Biochemist: The target is an aminomethyltransferase folate-binding domain-containing protein from Alphaproteobacteria, possibly a single domain of it. The site is a stretch of strands and their neighbouring loops, with a helix at its edge.

The target sequence: MDDDTKVFGRVMRLPGFDGMIAERGPIHLVSDSGEEYLLIAALPDMPGDVETLALECEETFAPYIGRDLHMSGKILGSILWNAKLFECE

The starting binder, a nanobody, numbered sequentially along its chain: EVQLVESGGGLVQPGGSLRLSCAASGRTFSSHRMAWYRQAPGKGRELVAGINFLGTTYYADSVKGRFTISRDNAKNTLYLQMNSLRPEDTAVYYCAAIVTRIGSDPSGPYSQYYYWGQGTLVTVSS

Co-folded model of the target and the binder:
Amino acid sequence: MDDDTKVFGRVMRLPGFDGMIAERGPIHLVSDSGEEYLLIAALPDMPGDVETLALECEETFAPYIGRDLHMSGKILGSILWNAKLFECE
Amino acid sequence: EVQLVESGGGLVQPGGSLRLSCAASGRTFSSHRMAWYRQAPGKGRELVAGINFLGTTYYADSVKGRFTISRDNAKNTLYLQMNSLRPEDTAVYYCAAIVTRIGSDPSGPYSQYYYWGQGTLVTVSS
């Protein structure tokens, strides 16, 4: 495994400006300190639009919505790139 | 924690333009949804425009085509360009950062917490 950052938080979609959470769309890890990291399964040097990449990996993260868990990846700004569940042994 | 300071308000004639700025400080500016709200005298605070972490924008119908929200993450600054101003746009304008707060129980609820600036007054009058 790489020397990735480990982050604890809740997997969820963020409310829109109408106050509602959509049934589909990008998924985030929300830490208890208020960071809202967009979850992307790809490496940060991959070509592509960030929103498209987030939607392509929606199926990967959707099963964990509502869970508090540890994830690993590379934090660049508001995005957790190469995001994976970090399993504690 | 986020601190927000608005500037750029003032008196302007109908049809005029103003640009509001909101200087943000704090460790999580780029990860927050940001918005402009306004409050006219005797009325509630209403959402004017919003911008999310991806740069996707939202506008209230009353301002579409006239107002433009933008952000400069390098300067930690949120902007509202207001064109074709009308007397009905007179209000105190507030910058907001919107943060999701979660409880300690994973099955528990979440809430949205707002960090507010002090507001800047915009008066549109002949």
């Amino acid at each position: 495994m790489d020397d990735d950052t480990k982050v604890f938080g809740r997997v969820m979609r963020l409310p829109g400006f109408d106050g509602m959470i959509a049934e589909r769309g990008p998924i985030h890890l929300v830490s208890d300190s208020g960071e809202e990291y967009l979850l992307i399964a790809a490496l940060p040097d991959m070509p592509g639009d960030v929103e498209t990449l987030a939607l392509e990996c929606e199926e990967t993260f959707a099963p964990y919505i509502g869970r508090d868990l540890h994830m690993s990846g590379k934090i660049l700004g508001s995005i957790l790139w190469n995001a994976k569940l970090f399993e504690c042994e | 924690e986020v601190q927000l300071v608005e500037s750029g308000g003032g008196l302007v004639q109908p049809g005029g333009s103003l640009r509001l700025s909101c200087a943000a400080s704090g460790r999580t500016f780029s990860s927050h949804r940001m918005a402009w709200y306004r409050q006219a005298p005797g009325k509630g605070r209403e959402l004017v425009a919003g911008i999310n972490f991806l740069g996707t924008t939202y506008y209230a119908d009353s301002v579409k085509g006239r107002f433009t929200i933008s952000r400069d993450n390098a300067k930690n600054t949120l902007y509202l360009q207001m064109n074709s101003l009308r007397p009905e746009d007179t209000a105190v304008y507030y910058c907001a950062a919107i943060v999701t707060r979660i409880g300690s129980d994973p099955s528990g609820p979440y809430s949205q917490y707002y960090y507010w600036g002090q507001g800047t007054l915009v008066t549109v009058s002949s």

Structural biologist: Every structure and binding effect we discuss is computed, not measured. Swaps are always in the binder, and each candidate builds on the running best.

Biochemist: Take R33Y, L54I and I102W. Arg33 hydrogen-bonds to the target's Pro15 backbone, touches Phe17 and salt-bridges Glu36. Leu54 meets target Glu51, and Ile102 meets Arg10 and Val30. Favourable or unfavourable?

Structural biologist: Predicted unfavourable. No reliable binding arrangement emerges, so the contacts can't say which swap is responsible.

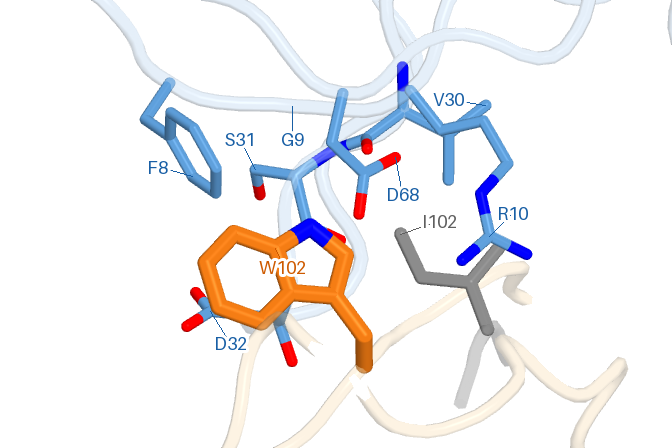
I102W overlaid on the earlier pose near target Arg10 and Val30, with the old side chain gray, the new orange and target residues blue. Each close-up shows one of several predicted models, with close polar atoms joined by dashes; the text goes by what most predictions agree on, which may be fewer bonds.

Biochemist: What outcome is expected from G50I, P109W and Y110L? Gly50 grazes target Phe17, Pro109 grazes Arg10, and Tyr110 lies against Met12, Pro15 and Ile21.

Structural biologist: Binding is expected to fall sharply. The binder's placement becomes uncertain; leucine may cover that nonpolar patch less well than a ring.

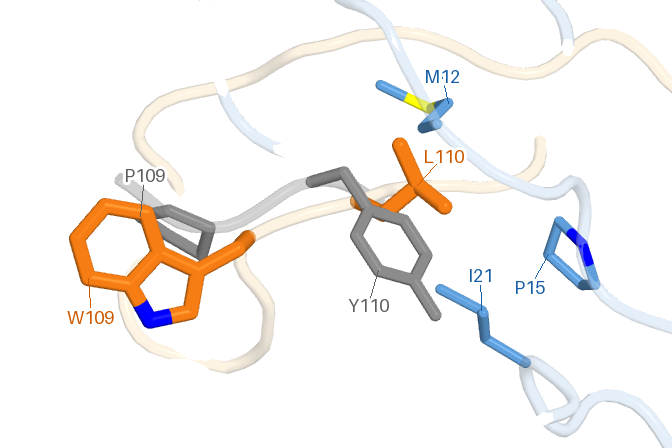
Y110L and P109W beside target Met12, Pro15 and Ile21.

Biochemist: Are R33G, I98E and G108N predicted to make a stronger or weaker binder? Arg33 holds target Pro15, Phe17 and Glu36, Ile98 also touches Phe17, and Gly108 brushes Arg10.

Structural biologist: A much weaker one in prediction, with no dependable pose. Removing arginine's side chain and putting a charge beside target Phe17 could both be costly.

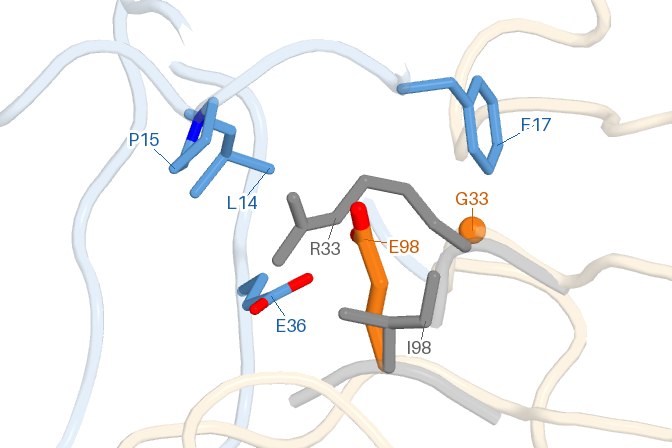
R33G and I98E overlaid on the earlier pose near target Pro15, Phe17 and Glu36.

Biochemist: Is the nanobody expected to bind more tightly with I102V and Y113T, both in CDR3? Ile102 rests on target Arg10 and Val30, while Tyr113 has no consistent partner.

Structural biologist: Yes, it is predicted to, and both swaps carry forward. Val102 keeps those contacts and adds a backbone-to-backbone hydrogen bond with target Ser31, perhaps because a smaller side chain lets the loop approach. Thr113 stays unengaged. Elsewhere, binder His32 gains a hydrogen bond to target Glu36 as Arg33 loses its salt bridge.

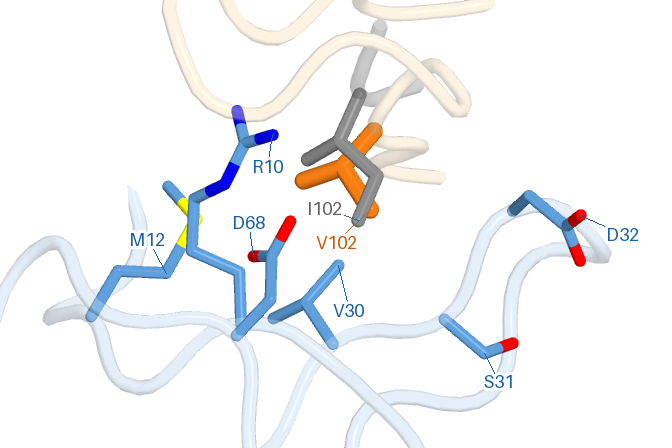
I102V beside target Arg10, Val30 and Ser31.

Biochemist: Do R33A, I51L and Y110F compromise binding? Arg33 now engages target Pro15, Gly16 and Phe17, Ile51 skims Phe17, and Tyr110 covers Met12, Pro15 and Ile21.

Structural biologist: Yes, severely, as modelled. The pose is unresolved, but alanine cannot supply arginine's side-chain hydrogen bonds, which may contribute.

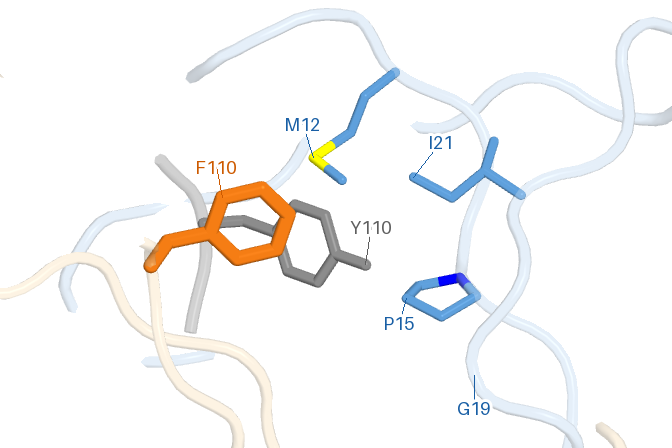
Y110F overlaid on the earlier pose near target Met12, Pro15 and Ile21.

Biochemist: How would N52Y and T100Y change the interaction? Asn52 just reaches target Phe17. Thr100 sits against target Leu14 and Val30 and hydrogen-bonds to Glu36 through backbone and side chain.

Structural biologist: They are predicted to weaken it greatly. No clear pose results; tyrosine may be too large for threonine's niche.

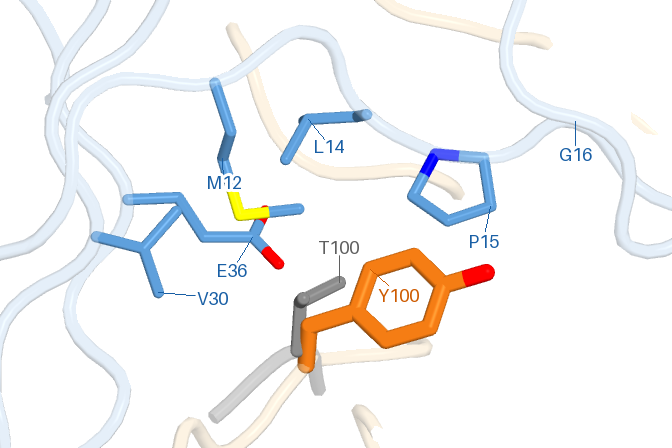
T100Y among target Leu14, Val30 and Glu36.

Biochemist: Are H32Y, M34L and F53W favourable or unfavourable? His32 bonds to target Glu36, Met34 grazes Phe17, and Phe53 contacts Leu14, His28 and Leu38.

Structural biologist: Strongly unfavourable in prediction. Larger rings might crowd the interface, though the placement is too uncertain to show it.

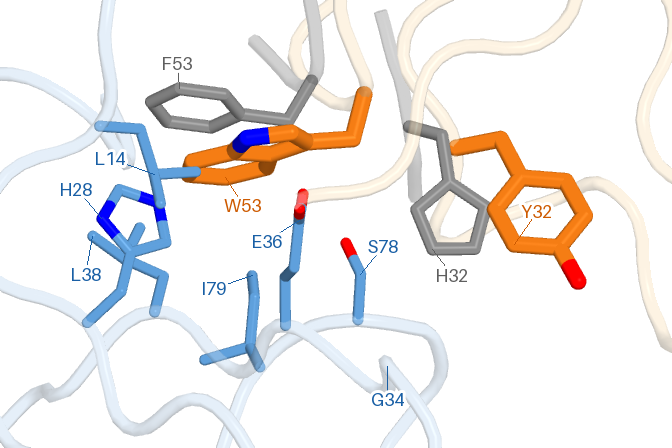
F53W and H32Y near target Leu14, His28, Glu36 and Leu38.

Biochemist: What do you expect from S31F with T100Y? Binder Ser31 touches target Ser78, and Thr100 holds Leu14, Val30 and Glu36.

Structural biologist: Greatly diminished predicted binding. Phe31 finds no stable partner. Tyr100 touches target Leu14 and Pro15 and keeps its backbone bond to Glu36, but loses Val30 and the side-chain bond. That suggests threonine's compact hydroxyl fits better, although the swap never appears alone.

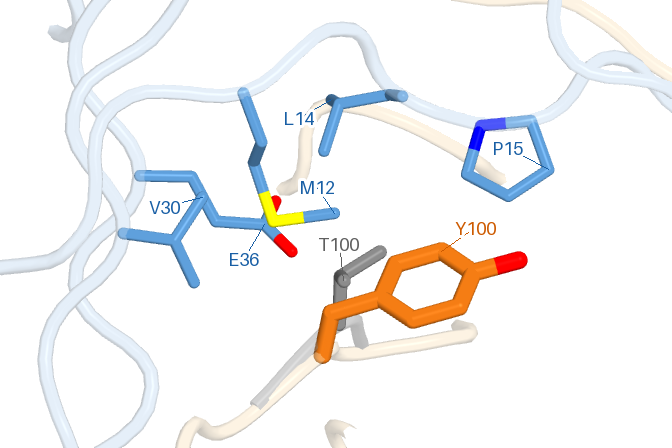
T100Y beside target Leu14, Pro15 and Glu36.

Biochemist: Is modelled binding stronger or weaker with S31I, D105E and S107G? Binder Ser31 meets target Ser78, Asp105's backbone bonds to target Arg10, and Ser107 has no regular contact.

Structural biologist: Stronger, as computed, so this becomes the running best. Ile31 only grazes target Glu36, Glu105 keeps the backbone bond, and Gly107 brushes target Arg10 and Asp68. Binder Phe53 gains target Ser78 and Ile79, while His32 trades its side-chain bond to Glu36 for contact with Leu14. Glycine may help CDR3 turn, but no swap earns sole credit.

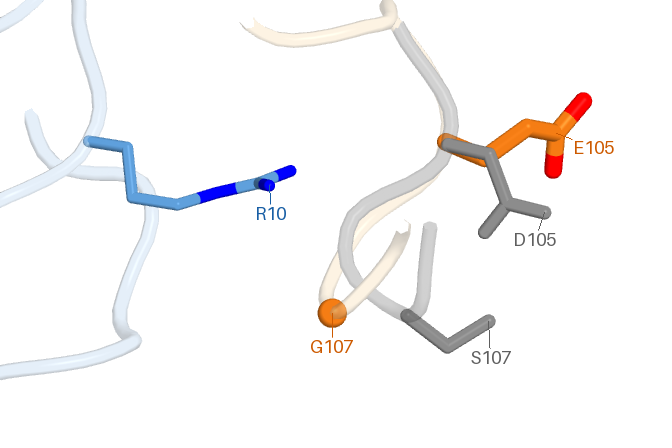
D105E and S107G near target Arg10.

Biochemist: Is predicted binding tighter with R33Y, G108I and Y110V? Arg33 engages target Pro15 and Phe17, Gly108's backbone bonds to Arg10, and Tyr110 spans Met12, Pro15 and Ile21.

Structural biologist: No, it is modelled as far weaker, without a trustworthy pose. Changing two partners of target Pro15 at once may loosen the hold on that loop.

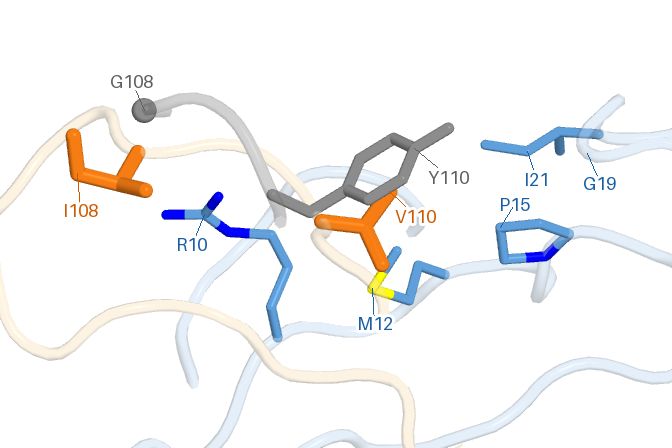
Y110V and G108I near target Arg10, Met12, Pro15 and Ile21.

Biochemist: Do L54F and E105D compromise binding? Leu54, in CDR2, touches target Pro26, Val50 and Glu51, and Glu105's backbone bonds to Arg10.

Structural biologist: No, predicted binding roughly matches the running best, which stays. Phe54 adds target Leu38 and Asp105 keeps the bond, which presumably depends little on side-chain length. Binder Arg27 gains a salt bridge to target Glu35, while Phe53 loses Ser78.

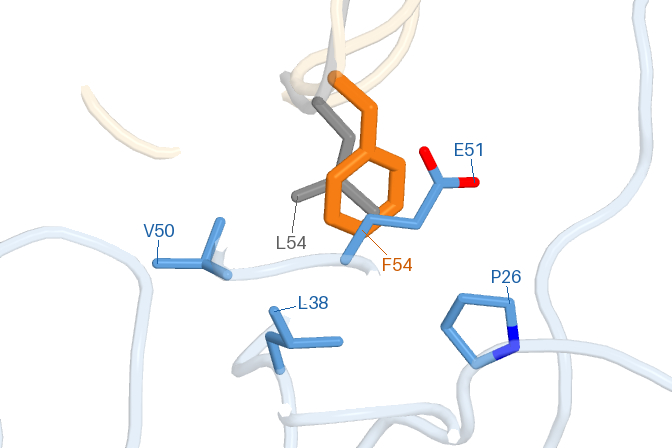
L54F against target Pro26, Leu38, Val50 and Glu51.

Biochemist: How would H32L and Y110V affect the interaction? His32 touches target Leu14 and His28, with a backbone bond to Glu36. Tyr110 covers target Met12, Pro15 and Ile21.

Structural biologist: They are expected to weaken it. Leu32 makes no lasting contact, and Val110 retains only Met12, probably being too short to span the patch.

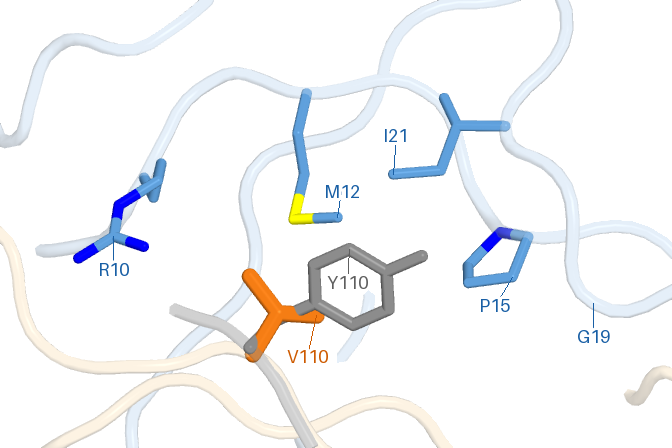
Y110V near target Met12, Pro15 and Ile21.

Biochemist: Favourable or unfavourable: I98Y, G107A and Y110I? Ile98 rests on target Phe17, Gly107 skims Arg10 and Asp68, and Tyr110 covers the same patch.

Structural biologist: Very unfavourable, by prediction, and the binder has no convincing placement. Losing the ring at 110 is one plausible cause.

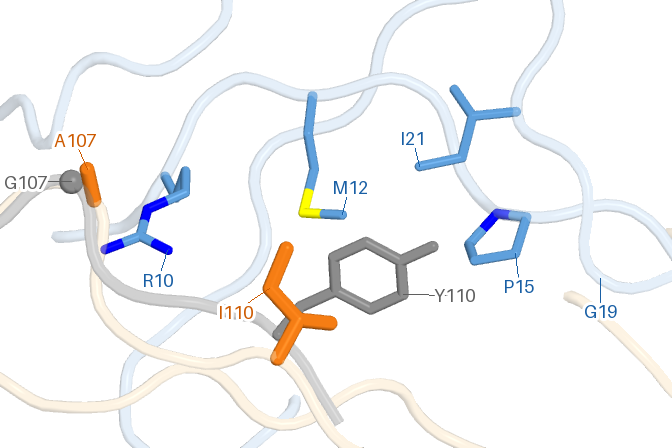
Y110I and G107A near target Arg10, Met12, Pro15 and Ile21.

Biochemist: What is the expected outcome of I31S, L54F and G108E? Ile31 grazes target Glu36, Leu54 meets Pro26, Val50 and Glu51, and Gly108's backbone bonds to Arg10.

Structural biologist: Improved binding is expected, and all three carry forward. Binder Ser31 still grazes Glu36, Phe54 exchanges Val50 for Leu38, and Glu108 keeps the backbone bond. Binder Arg33 adds a bond to target Gly16, and Arg101 reaches target Ser33. An acid may suit the positive Arg10 nearby, but no salt bridge appears. L54F was also in a neutral candidate, so the cause remains open.

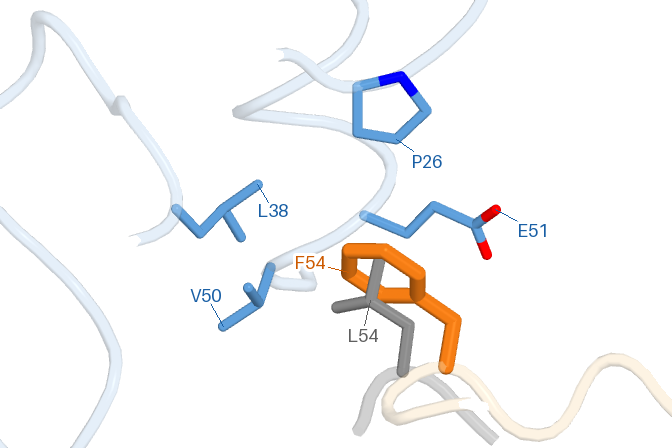
L54F beside target Pro26, Leu38 and Glu51.

Biochemist: Are G50A and R101K expected to give a stronger or weaker binder? Gly50 lightly touches target Phe17. Arg101 lies along target Ser33 and Gly34, hydrogen-bonding to the Ser33 backbone.

Structural biologist: A far weaker one, as modelled. Lys101 loses those contacts, suggesting that charge cannot substitute for arginine's reach and bonding geometry. Ala50 meets Phe17 while binder Ile98 loses it, so either swap could matter.

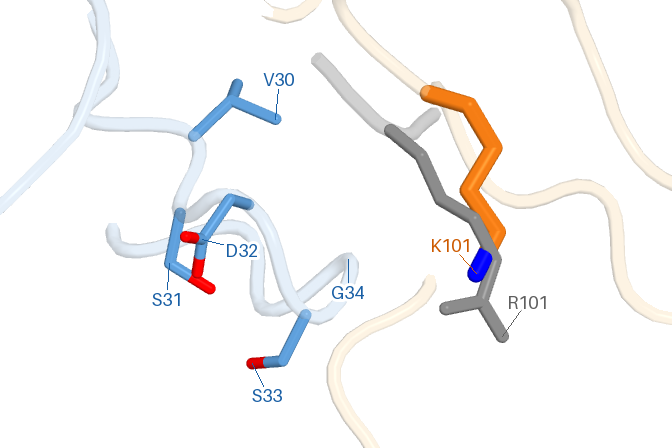
R101K near target Ser33 and Gly34.

Biochemist: Is the F53T, F54G and R101L candidate predicted to bind more tightly? Phe53 now only brushes target Val50 and Ser78, Phe54 covers Pro26, Leu38 and Glu51, and Arg101 holds Ser33 and Gly34.

Structural biologist: No, computed binding is much weaker, with no settled pose. Stripping two rings and a hydrogen-bond donor probably removes too much interface.

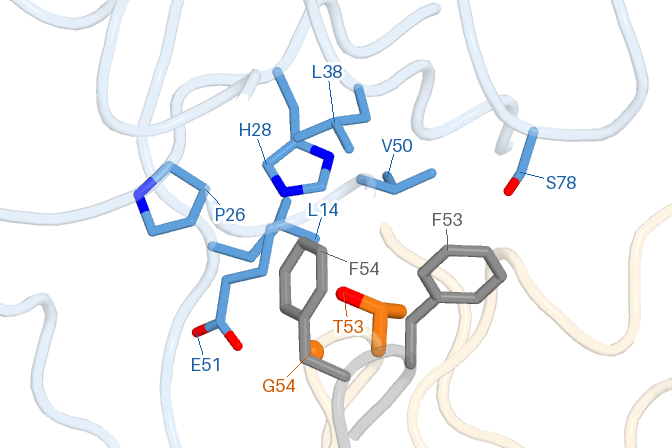
F54G and F53T overlaid on the earlier pose near target Pro26, Leu38 and Glu51.

Biochemist: Do R27T, T100S and R101E compromise binding? Arg27 skims target Ser33 and Glu35, Thr100 holds Leu14, Val30 and Glu36, and Arg101 meets Ser33 and Gly34.

Structural biologist: Yes, the computed loss is large, and the geometry is uncertain. Serine lacks threonine's methyl for packing, and Glu101 might be repelled by target Asp32 and Glu35.

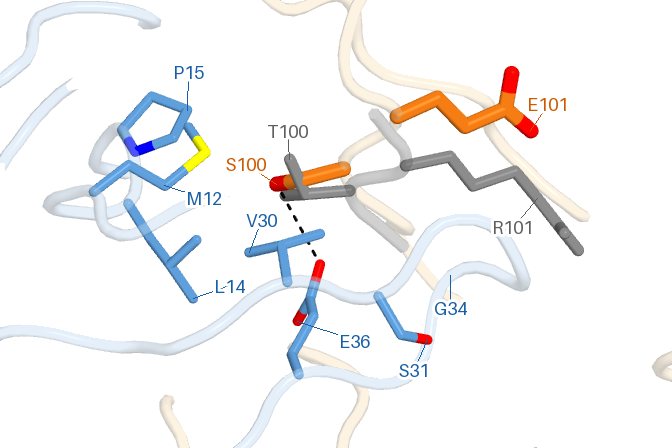
T100S and R101E near target Leu14, Val30, Gly34 and Glu36.

Biochemist: How would V99K, V102Y and G107Y change the interaction? Val99 touches target Gly34. Val102 contacts target Arg10, Val30, Ser31 and Asp32, and Gly107's backbone now bonds to Asp68.

Structural biologist: They would weaken it markedly, in prediction, and the pose shifts. Lys99 salt-bridges target Glu35 and Tyr102 adds Gly9, but the backbone bond to target Ser31 goes and Tyr107 disengages. Bulk seems to push the loop out of position.

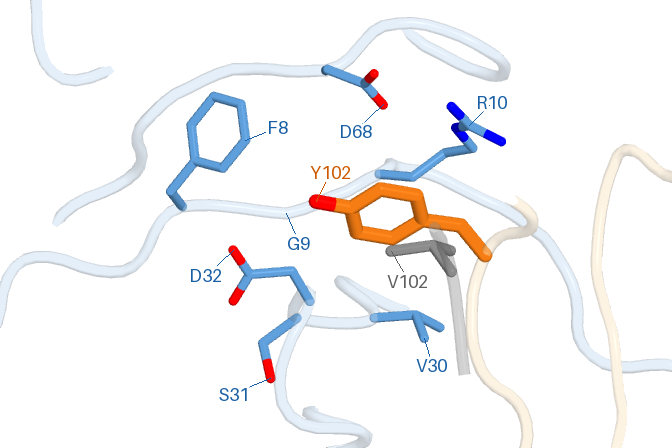
V102Y among target Gly9, Arg10, Val30 and Ser31.

Biochemist: Are S31R, G50M and R101K favourable or unfavourable? Binder Ser31 grazes target Glu36, Gly50 grazes Phe17, and Arg101 holds Ser33 and Gly34.

Structural biologist: Predicted strongly unfavourable. Without a reliable pose I can only suspect crowding at 50 or the missing arginine at 101.

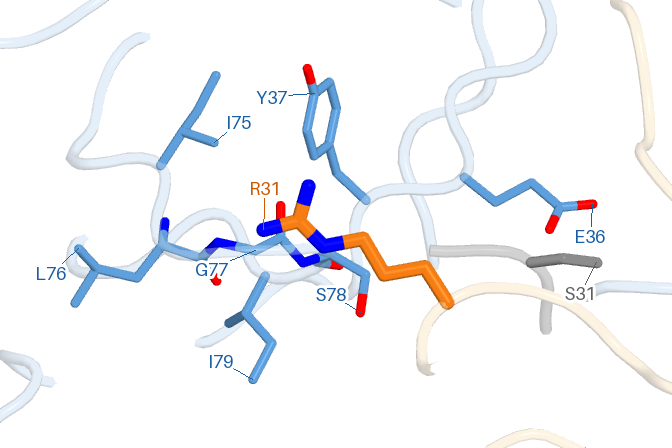
S31R overlaid on the earlier pose near target Glu36 and Ser78.

Biochemist: Which design is best overall?

Structural biologist: The one carrying L54F, I102V, D105E, S107G, G108E and Y113T. It is predicted to bind far better than the start, with moderate confidence in its interface.

Its sequence: EVQLVESGGGLVQPGGSLRLSCAASGRTFSSHRMAWYRQAPGKGRELVAGINFFGTTYYADSVKGRFTISRDNAKNTLYLQMNSLRPEDTAVYYCAAIVTRVGSEPGEPYSQTYYWGQGTLVTVSS

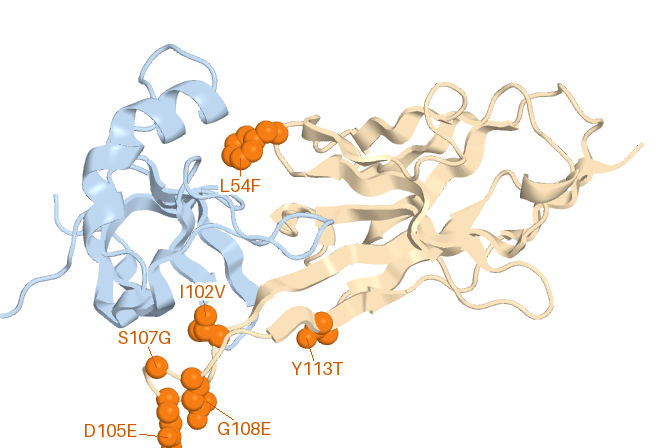
The final complex, target pale blue and binder pale orange, with side chains that differ from the start as orange spheres.

Biochemist: So what does this target want from a binder?

Structural biologist: The predictions favour a close-fitting CDR3. That means threonine at 100 bonding to target Glu36, arginine at 101 reaching the Ser33 backbone, and compact valine at 102 beside target Ser31. Binder Gly107 and Glu108 offer backbone bonds to target Asp68 and Arg10, and tyrosine at 110 spans Met12, Pro15 and Ile21.

Around that, they favour arginine at 33 for the target's Pro15 loop, histidine at 32 against Leu14, and binder Leu47, Tyr58 and Ile98 surrounding target Phe17. Position 54 accepts leucine or phenylalanine. Because the swaps come in groups, individual blame is an inference, but the predictions argue against replacing Arg33, Arg101 or Tyr110, and against adding bulk at 50, 100, 102 or 107.